Engineer: The target is a short chain dehydrogenase from Sphingobacteriaceae, with this sequence: MNLKNKTILITGGASGIGLEAAKQFLTLGNKVIITGRNLLKLEEAKKAYPELTIIQSDAANPQDAIALFQKVEYLGRIDILYNNVGVMSGPLNLGVASAKHFEAAENEININYLGVIQLNNLFIEMLNV

The starting minibinder, our first reference, is: RDYDALIIIINGNGIYILEDDGLTIFKKTDDPAEAARAILELLENGEFLDFDEDELYRSLDEAYTTFSSDRDSPPRIIVILVRR

The predicted pose of the binder on its target:
């Protein structure tokens, strides 16, 4: 694929690999939309890279995924869906009984898997046109 | 309804950018900038994992098994979907 004049949606793109990829896509002459739940981090990224489009969205919230799709659809289409959002909880020490182990695992499943599946299902027709 | 996709795995040992078979390591690195360059290289080369939704789930499960060397938490799996 020629990475020029493409539109890339990067979830969780305000830091880490997502932000590094966003920078490199922009350098090649692409339009980049980043999302995240932390508006301050998104605004910091946009200050550093003013060409970014930022959209606040909580990957753990199914209604936010629907709203994100609607906003992106209004702006146009995307060529790449970069499911970058994710959390790595600290070590889940199974030798220590804790209700927090289940909550942490549930949160990881909601963000890393269910959120990704939902976004893929929302964007699939747009990506296959 | 098939996807063109790239798979990236993150665990306690680093960042793994996978080839078009979803198993072979194209690049292993701890540096986010190097990882991003490798991802963009694969996107430009057009070598993608070609699969449907059932194959996506099977590939993710196999990646989990292969990269679960991080004993206290599962690997983080990033899926990049590309327009055909």
């Amino acid at each position: 694929m020629n990475l020029k004049n493409k539109t890339i949606l990067i979830t969780g793109g305000a830091s880490g690999i997502g932000l590094e990829a966003a920078k490199q896509f922009l350098t090649l002459g692409n339009k980049v939309i980043i999302t995240g739940r932390n508006l301050l981090k998104l605004e910091e990224a946009k200050k550093a890279y003013p060409e970014l489009t930022i959209i606040q969205s909580d990957a753990a919230n199914p209604q936010d995924a629907i709203a994100l799709f609607q906003k992106v659809e209004y702006l146009g289409r995307i060529d790449i869906l970069y499911n970058n959002v994710g959390v790595m909880s600290g070590p889940l020490n199974l030798g220590v009984a804790s209700a927090k182990h289940f909550e942490a695992a549930e949160n990881e499943i909601n963000i890393n898997y269910l959120g990704v599946i939902q976004l893929n299902n929302l964007f699939i027709e747009m990506l296959n046109v | 309804r098939d996807y063109d996709a790239l798979i990236i795995i993150i665990n306690g040992n680093g960042i793994y950018i996978l080839e078009d078979d979803g198993l072979t390591i194209f690049k292993k690195t701890d540096d986010p900038a190097e990882a991003a360059r490798a991802i963009l290289e694969l996107l430009e080369n057009g070598e993608f994992l070609d699969f449907d939704e059932d194959e996506l789930y099977r590939s993710l499960d196999e990646a989990y098994t292969t990269f679960s060397s991080d004993r206290d938490s599962p690997p983080r799996i990033i899926v990049i979907l590309v327009r055909r």

Analyst: All structures and binding outcomes here come from computation, and none from measurement.

Engineer: Binder Glu44, in the first helix, makes a backbone hydrogen bond with target Met1 and rests against target Leu3. With Glu44Lys, would the complex be more or less stable?

Analyst: Less stable, the prediction says. Lysine keeps both contacts, so they don't explain the drop. A positive charge may be unwelcome near the target's amino terminus.

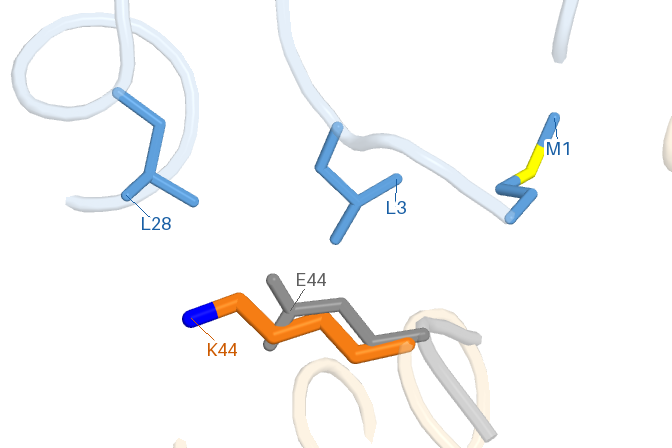
Glu44Lys beside target Met1, Leu3 and Leu28, with the old side chain gray, the new one orange and target residues blue. Here and below, any dashes link polar atoms that lie close in one sampled model; the text follows the consensus of the predictions, so the two can differ.

Engineer: After Glu44Trp, at that same spot by target Met1 and Leu3, does the binder attach better?

Analyst: No, it is predicted to attach about as before. Tryptophan keeps those contacts and adds target Asn2, while binder Leu43 loses target Ile80. The negative charge seems dispensable, and the backbone bond survives either substitution.

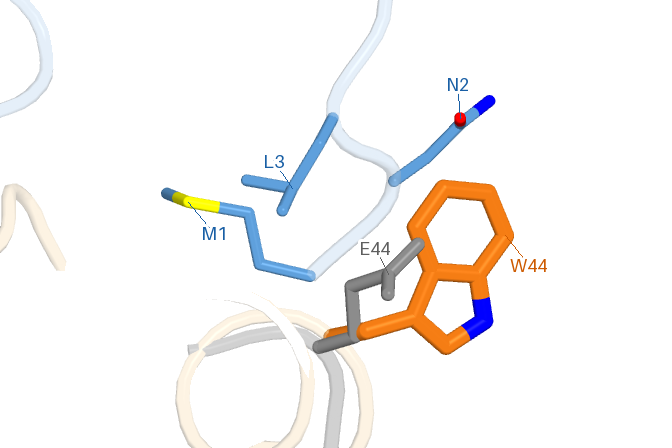
Glu44Trp with target Met1, Asn2 and Leu3.

Engineer: Binder Arg1, in the opening loop, only grazes target Ile124, Glu125 and Asn128. Is the Arg1Phe variant a weaker or stronger partner?

Analyst: Apparently neither, in the model. The ring settles against target Ile124 and Glu125, but packing at a chain end may be too loose to count.

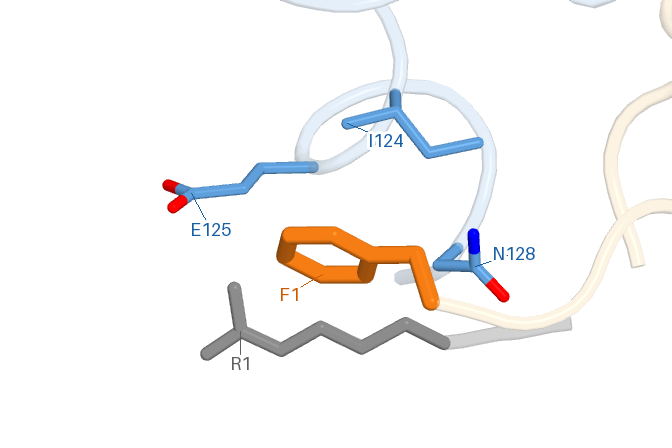
Arg1Phe with target Ile124, Glu125 and Asn128.

Engineer: Binder Leu40, in the first helix, lies against target Leu3, Gln24 and Phe25. What is the net effect of Leu40Ile?

Analyst: No net effect on predicted binding. Isoleucine keeps those neighbors and reaches target Leu28, and binder Val79 picks up target Val116. This largely hydrophobic patch seems to accept either branched side chain.

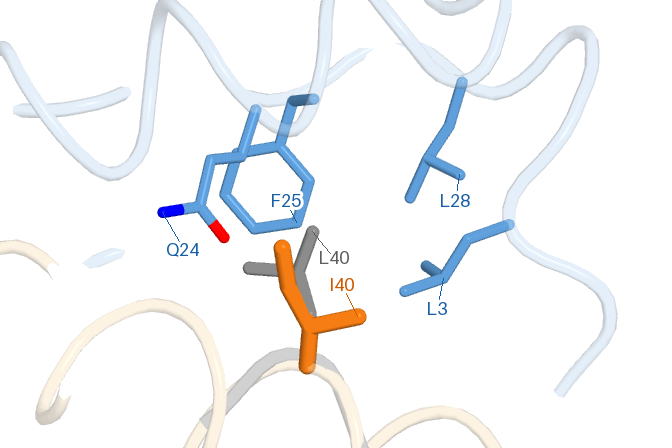
Leu40Ile with target Leu3, Gln24, Phe25 and Leu28.

Engineer: Binder Asp72 sits in a loop, with no consistent target contact. Which way does binding move with Asp72Trp?

Analyst: Upward: predicted binding improves, and this variant becomes the reference. Tryptophan lies against target Pro91. Elsewhere, binder Val79 gains target Val116 and binder Leu43 loses target Ile80. Aromatic rings pair well with proline, which may give the loop a foothold that aspartate can't.

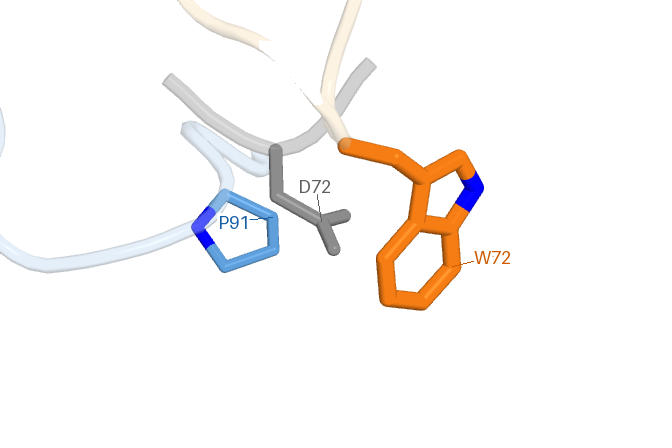
Asp72Trp with target Pro91, the old binder laid onto the new pose.

Engineer: The binder's last residue, Arg84, forms a backbone hydrogen bond with target Leu127. Would Arg84Tyr make the complex more or less stable?

Analyst: It is computed to be less stable. The bond disappears, and tyrosine merely brushes target Leu127. The ring may displace the binder's tail without offering useful packing in return.

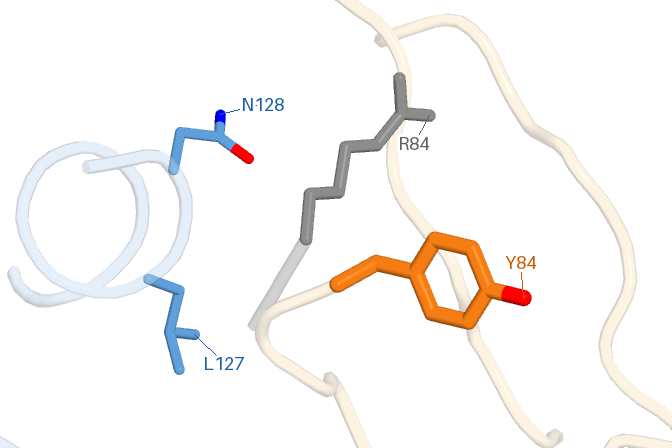
Arg84Tyr with target Leu127 and Asn128.

Engineer: Binder Phe48, in a loop, has only slight contact with target Met1. Does the binder attach better after Phe48Trp?

Analyst: No, it is predicted to attach less well. Tryptophan hardly reaches Met1 either, while target Ile17 trades binder Ala35 for binder Ile15. These contacts give no clear cause, though the larger ring may disturb the binder's own packing.

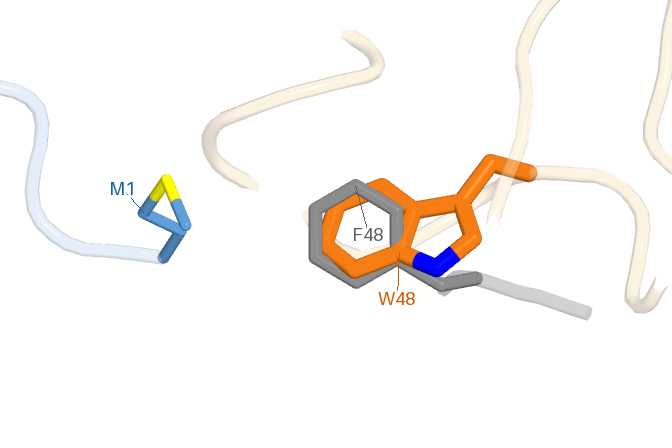
Phe48Trp with target Met1.

Engineer: In the current reference, binder Arg1 just skims target Ile124. Does Arg1Trp make a weaker or stronger partner?

Analyst: Neither, by the prediction. Tryptophan spreads across target Ile124, Glu125 and Asn128. As with phenylalanine, covering more of this partly polar surface seems to earn nothing.

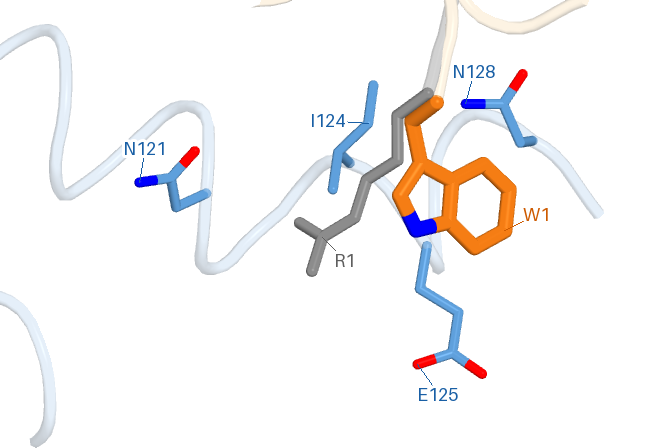
Arg1Trp with target Asn121, Ile124, Glu125 and Asn128.

Engineer: Binder Ile80, in the fourth strand, leans on target Tyr82. What is the net effect of Ile80Val?

Analyst: A net loss in predicted binding. Valine still meets target Tyr82, and binder Leu60 gains target Ile117. Being a carbon smaller, valine probably fills the space beside the ring less fully.

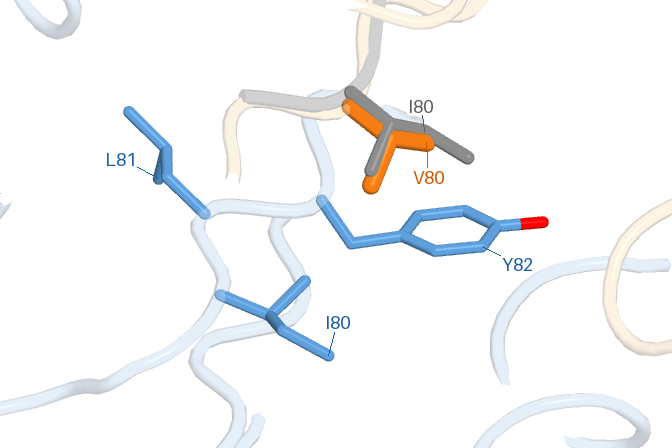
Ile80Val with target Ile80, Leu81 and Tyr82.

Engineer: Binder Arg71 is a loop residue with no lasting hold on the target. In which direction does Arg71Pro take binding?

Analyst: There is no directional change in the prediction. Proline glances off target Leu92 and Leu94, and binder Pro32 gains target Gly16. Such light contact is probably too little to matter.

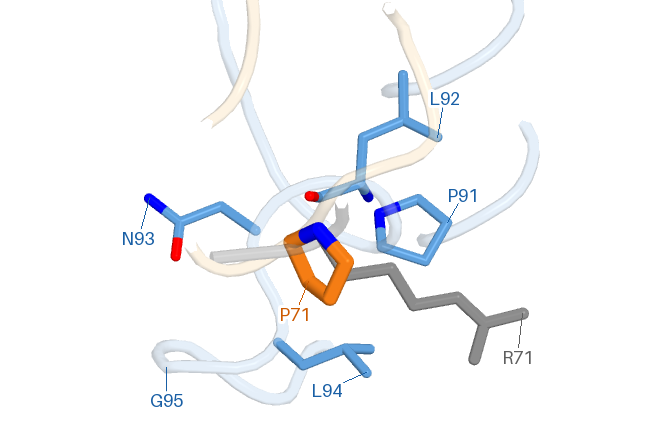
Arg71Pro with the target stretch from Pro91 to Gly95.

Engineer: And if that unengaged arginine is changed by Arg71Met, would the complex be more or less stable?

Analyst: About equally stable, as modelled. Methionine only brushes target Pro91 and Asn93, and binder Pro32 again meets target Gly16. With charged, rigid and flexible residues faring alike, this position seems peripheral.

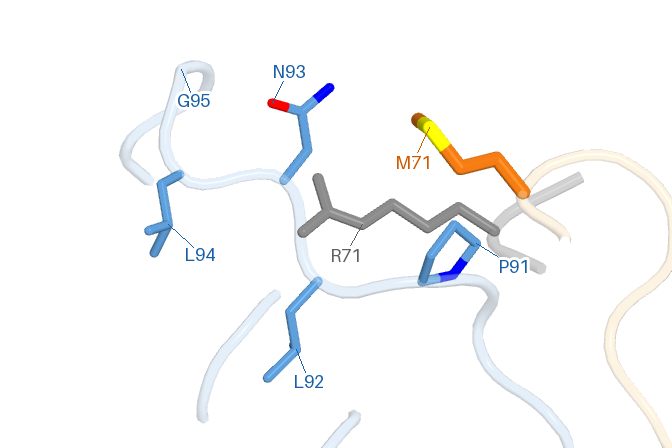
Arg71Met with the target stretch from Pro91 to Gly95.

Engineer: Binder Leu81, in the fourth strand, pairs its backbone with the target's own Leu81 and nestles against that residue, Asn120 and Leu127. Does Leu81Phe make the binder attach better?

Analyst: No, predicted attachment is about as before. Phenylalanine keeps all of those contacts. Binder Asp2 and Tyr3 gain target Asn128, and binder Pro32 gains target Gly16. However, binder Leu43 loses target Leu3, and binder Arg84 loses its backbone bond to target Leu127. The ring seems to fit, with the surrounding shifts perhaps cancelling out.

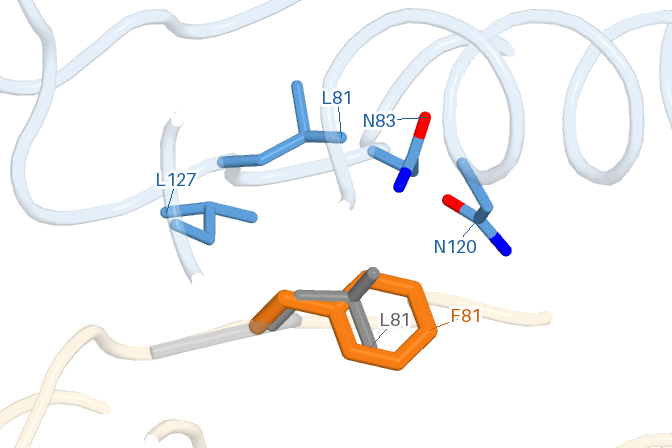
Leu81Phe with target Leu81, Asn83, Asn120 and Leu127.

Engineer: Returning to binder Ile80, against target Tyr82, is the Ile80Leu variant a weaker or stronger partner?

Analyst: Neither, it appears from the model. Leucine keeps the contact with target Tyr82. Since it matches isoleucine in size and the smaller valine fares worse, volume probably matters more here than branching.

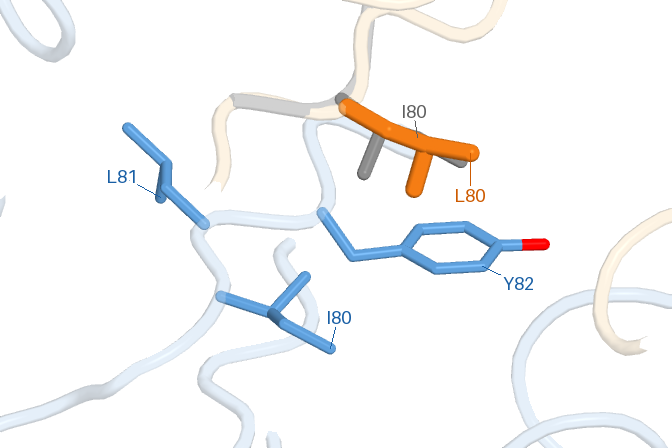
Ile80Leu with target Ile80, Leu81 and Tyr82.

Engineer: Binder Pro32, in the first helix, sits against target Ile17. What net effect does Pro32Leu have?

Analyst: A net gain in predicted binding, so this becomes the reference, with Trp72 carried along. Leucine covers both Gly16 and Ile17 of the target. Binder Ile39 replaces Ala35 against target Ile17, binder Glu53 hydrogen-bonds to target Asn121, and binder Pro74 meets target Ser89. Binder Arg76 loses its bond to the backbone of target Asn84. Glycine leaves room for a neighbor's side chain, and leucine's longer hydrophobic reach plausibly uses it.

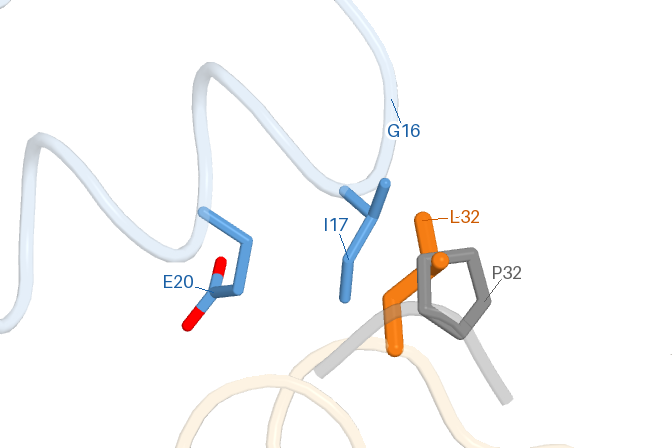
Pro32Leu with target Gly16, Ile17 and Glu20.

Engineer: Binder Arg1 now lightly touches target Ile124 and Glu125. Which way does binding go with Arg1Val?

Analyst: Sharply downward: predicted binding is far worse. Valine just grazes target Asn128. In the binder's second helix, Glu53 loses its bond to target Asn121, and Tyr57 and Leu60 both leave target Tyr113. Binder Ile15, Trp72 and Arg76 gain contacts with target Ile17, Pro91 and Asn84, respectively. Arginine and the aromatics are all larger than valine, so reach may help hold the pose, though so faint a local contact hardly explains a loss this large.

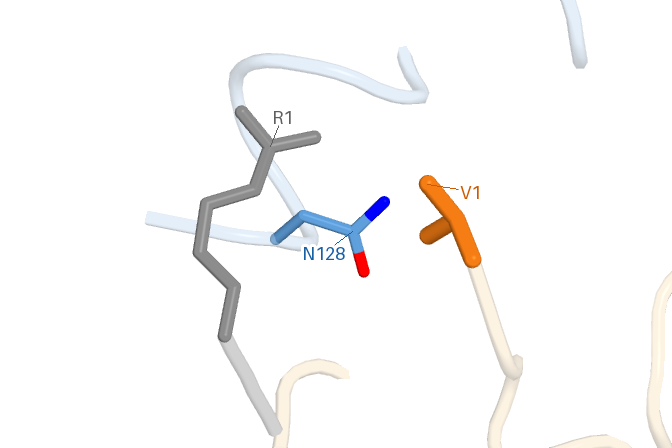
Arg1Val with target Asn128, the old binder laid onto the new pose.

Engineer: Binder Ile77, in the fourth strand, has a backbone hydrogen bond with target Val85 and rests on target Val87. Would Ile77Leu leave the complex more or less stable?

Analyst: About equally stable in the prediction. Leucine gives up both contacts and only skims target Asn83. Binder Glu53 and Pro74 lose their partners too, but binder Arg1 bonds to target Asn121 and binder Leu56 meets target Tyr113. Those gains may compensate for a looser end of the strand.

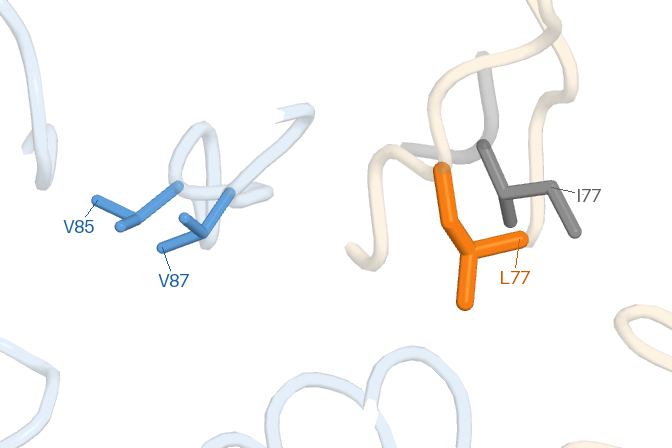
Ile77Leu with target Val85 and Val87.

Engineer: Binder Ala35, in the first helix, scarcely reaches target Ile17. After Ala35Arg, does the binder attach better?

Analyst: No, it is expected to attach much as before. Arginine has equally little contact with target Ile17, while binder Leu40 adds target Ala21. The long, charged side chain probably points toward solvent.

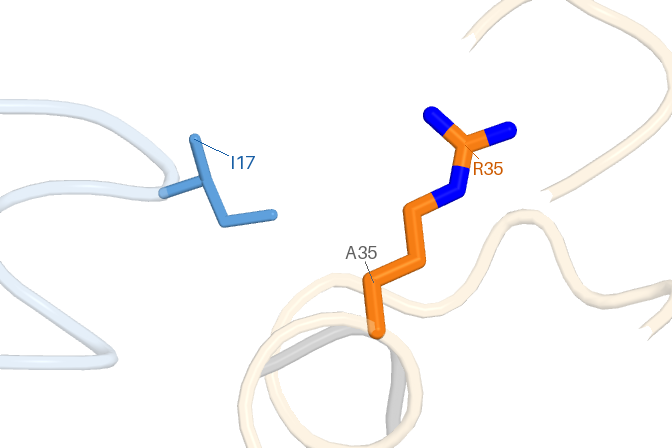
Ala35Arg with target Ile17.

Engineer: Binder Leu40 still lies against target Leu3, Gln24 and Phe25. Is the Leu40Met variant a weaker or stronger partner?

Analyst: A far weaker one, the prediction indicates. Methionine keeps target Leu3 and Phe25 but trades Gln24 for Ala21. The contacts that binder Ile39, Glu53 and Pro74 gained with Pro32Leu vanish, while binder Ile15, Trp72 and Arg76 gain the same ones as with Arg1Val. Given that isoleucine is tolerated, this patch may need a compact, branched side chain to seat the helix.

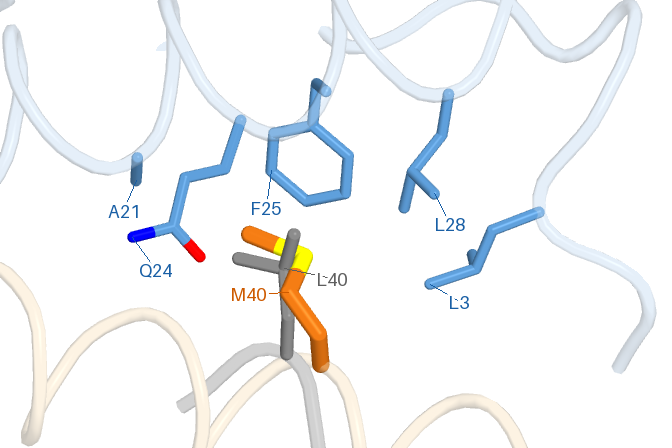
Leu40Met with target Leu3, Ala21, Gln24, Phe25 and Leu28.

Engineer: Which design is best overall?

Analyst: The one carrying Asp72Trp and Pro32Leu. Its predicted binding is far better than the starting design's, and its interface is modelled with confidence. Its sequence is: RDYDALIIIINGNGIYILEDDGLTIFKKTDDLAEAARAILELLENGEFLDFDEDELYRSLDEAYTTFSSDRWSPPRIIVILVRR

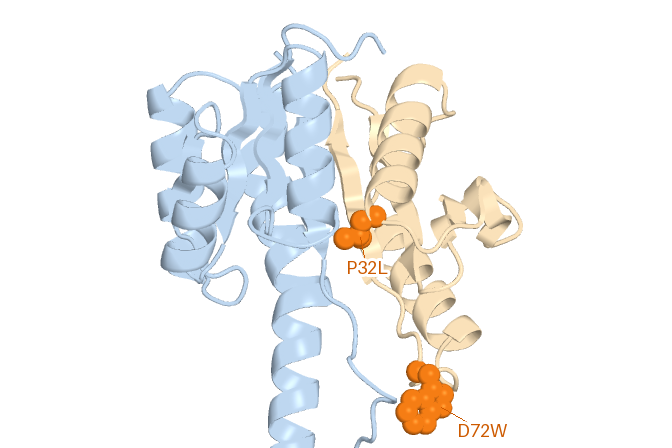
The whole final complex, with the target pale blue, the binder pale orange and the side chains that differ from the start as orange spheres.

Engineer: What does this target want from a binder?

Analyst: The predictions favor a paired strand flanked by packed helices. Binder Ile77, Val79, Leu81 and Arg83 form backbone bonds with target Val85, Asn83, Leu81 and Asp79, respectively, and Arg83 also makes a salt bridge with that aspartate. Along this strand, binder position 80 suits isoleucine or leucine against target Tyr82, and position 81 takes leucine or phenylalanine.

In the binder's first helix, they favor leucine at 32, over target Gly16 and Ile17, and leucine or isoleucine at 40, against target Leu3 and Phe25. In the second helix, binder Tyr57 and Leu60 cover target Tyr113, though neither is varied here. Tryptophan is favored over aspartate at binder position 72, but its contact with target Pro91 doesn't persist in the final model, so the reason is uncertain.

Binder positions 35 and 71 look tolerant, and aromatics at position 1 add contact without predicted benefit. The predictions argue against lysine at 44, tryptophan at 48, valine at 80 and tyrosine at 84, and most strongly against valine at 1 and methionine at 40.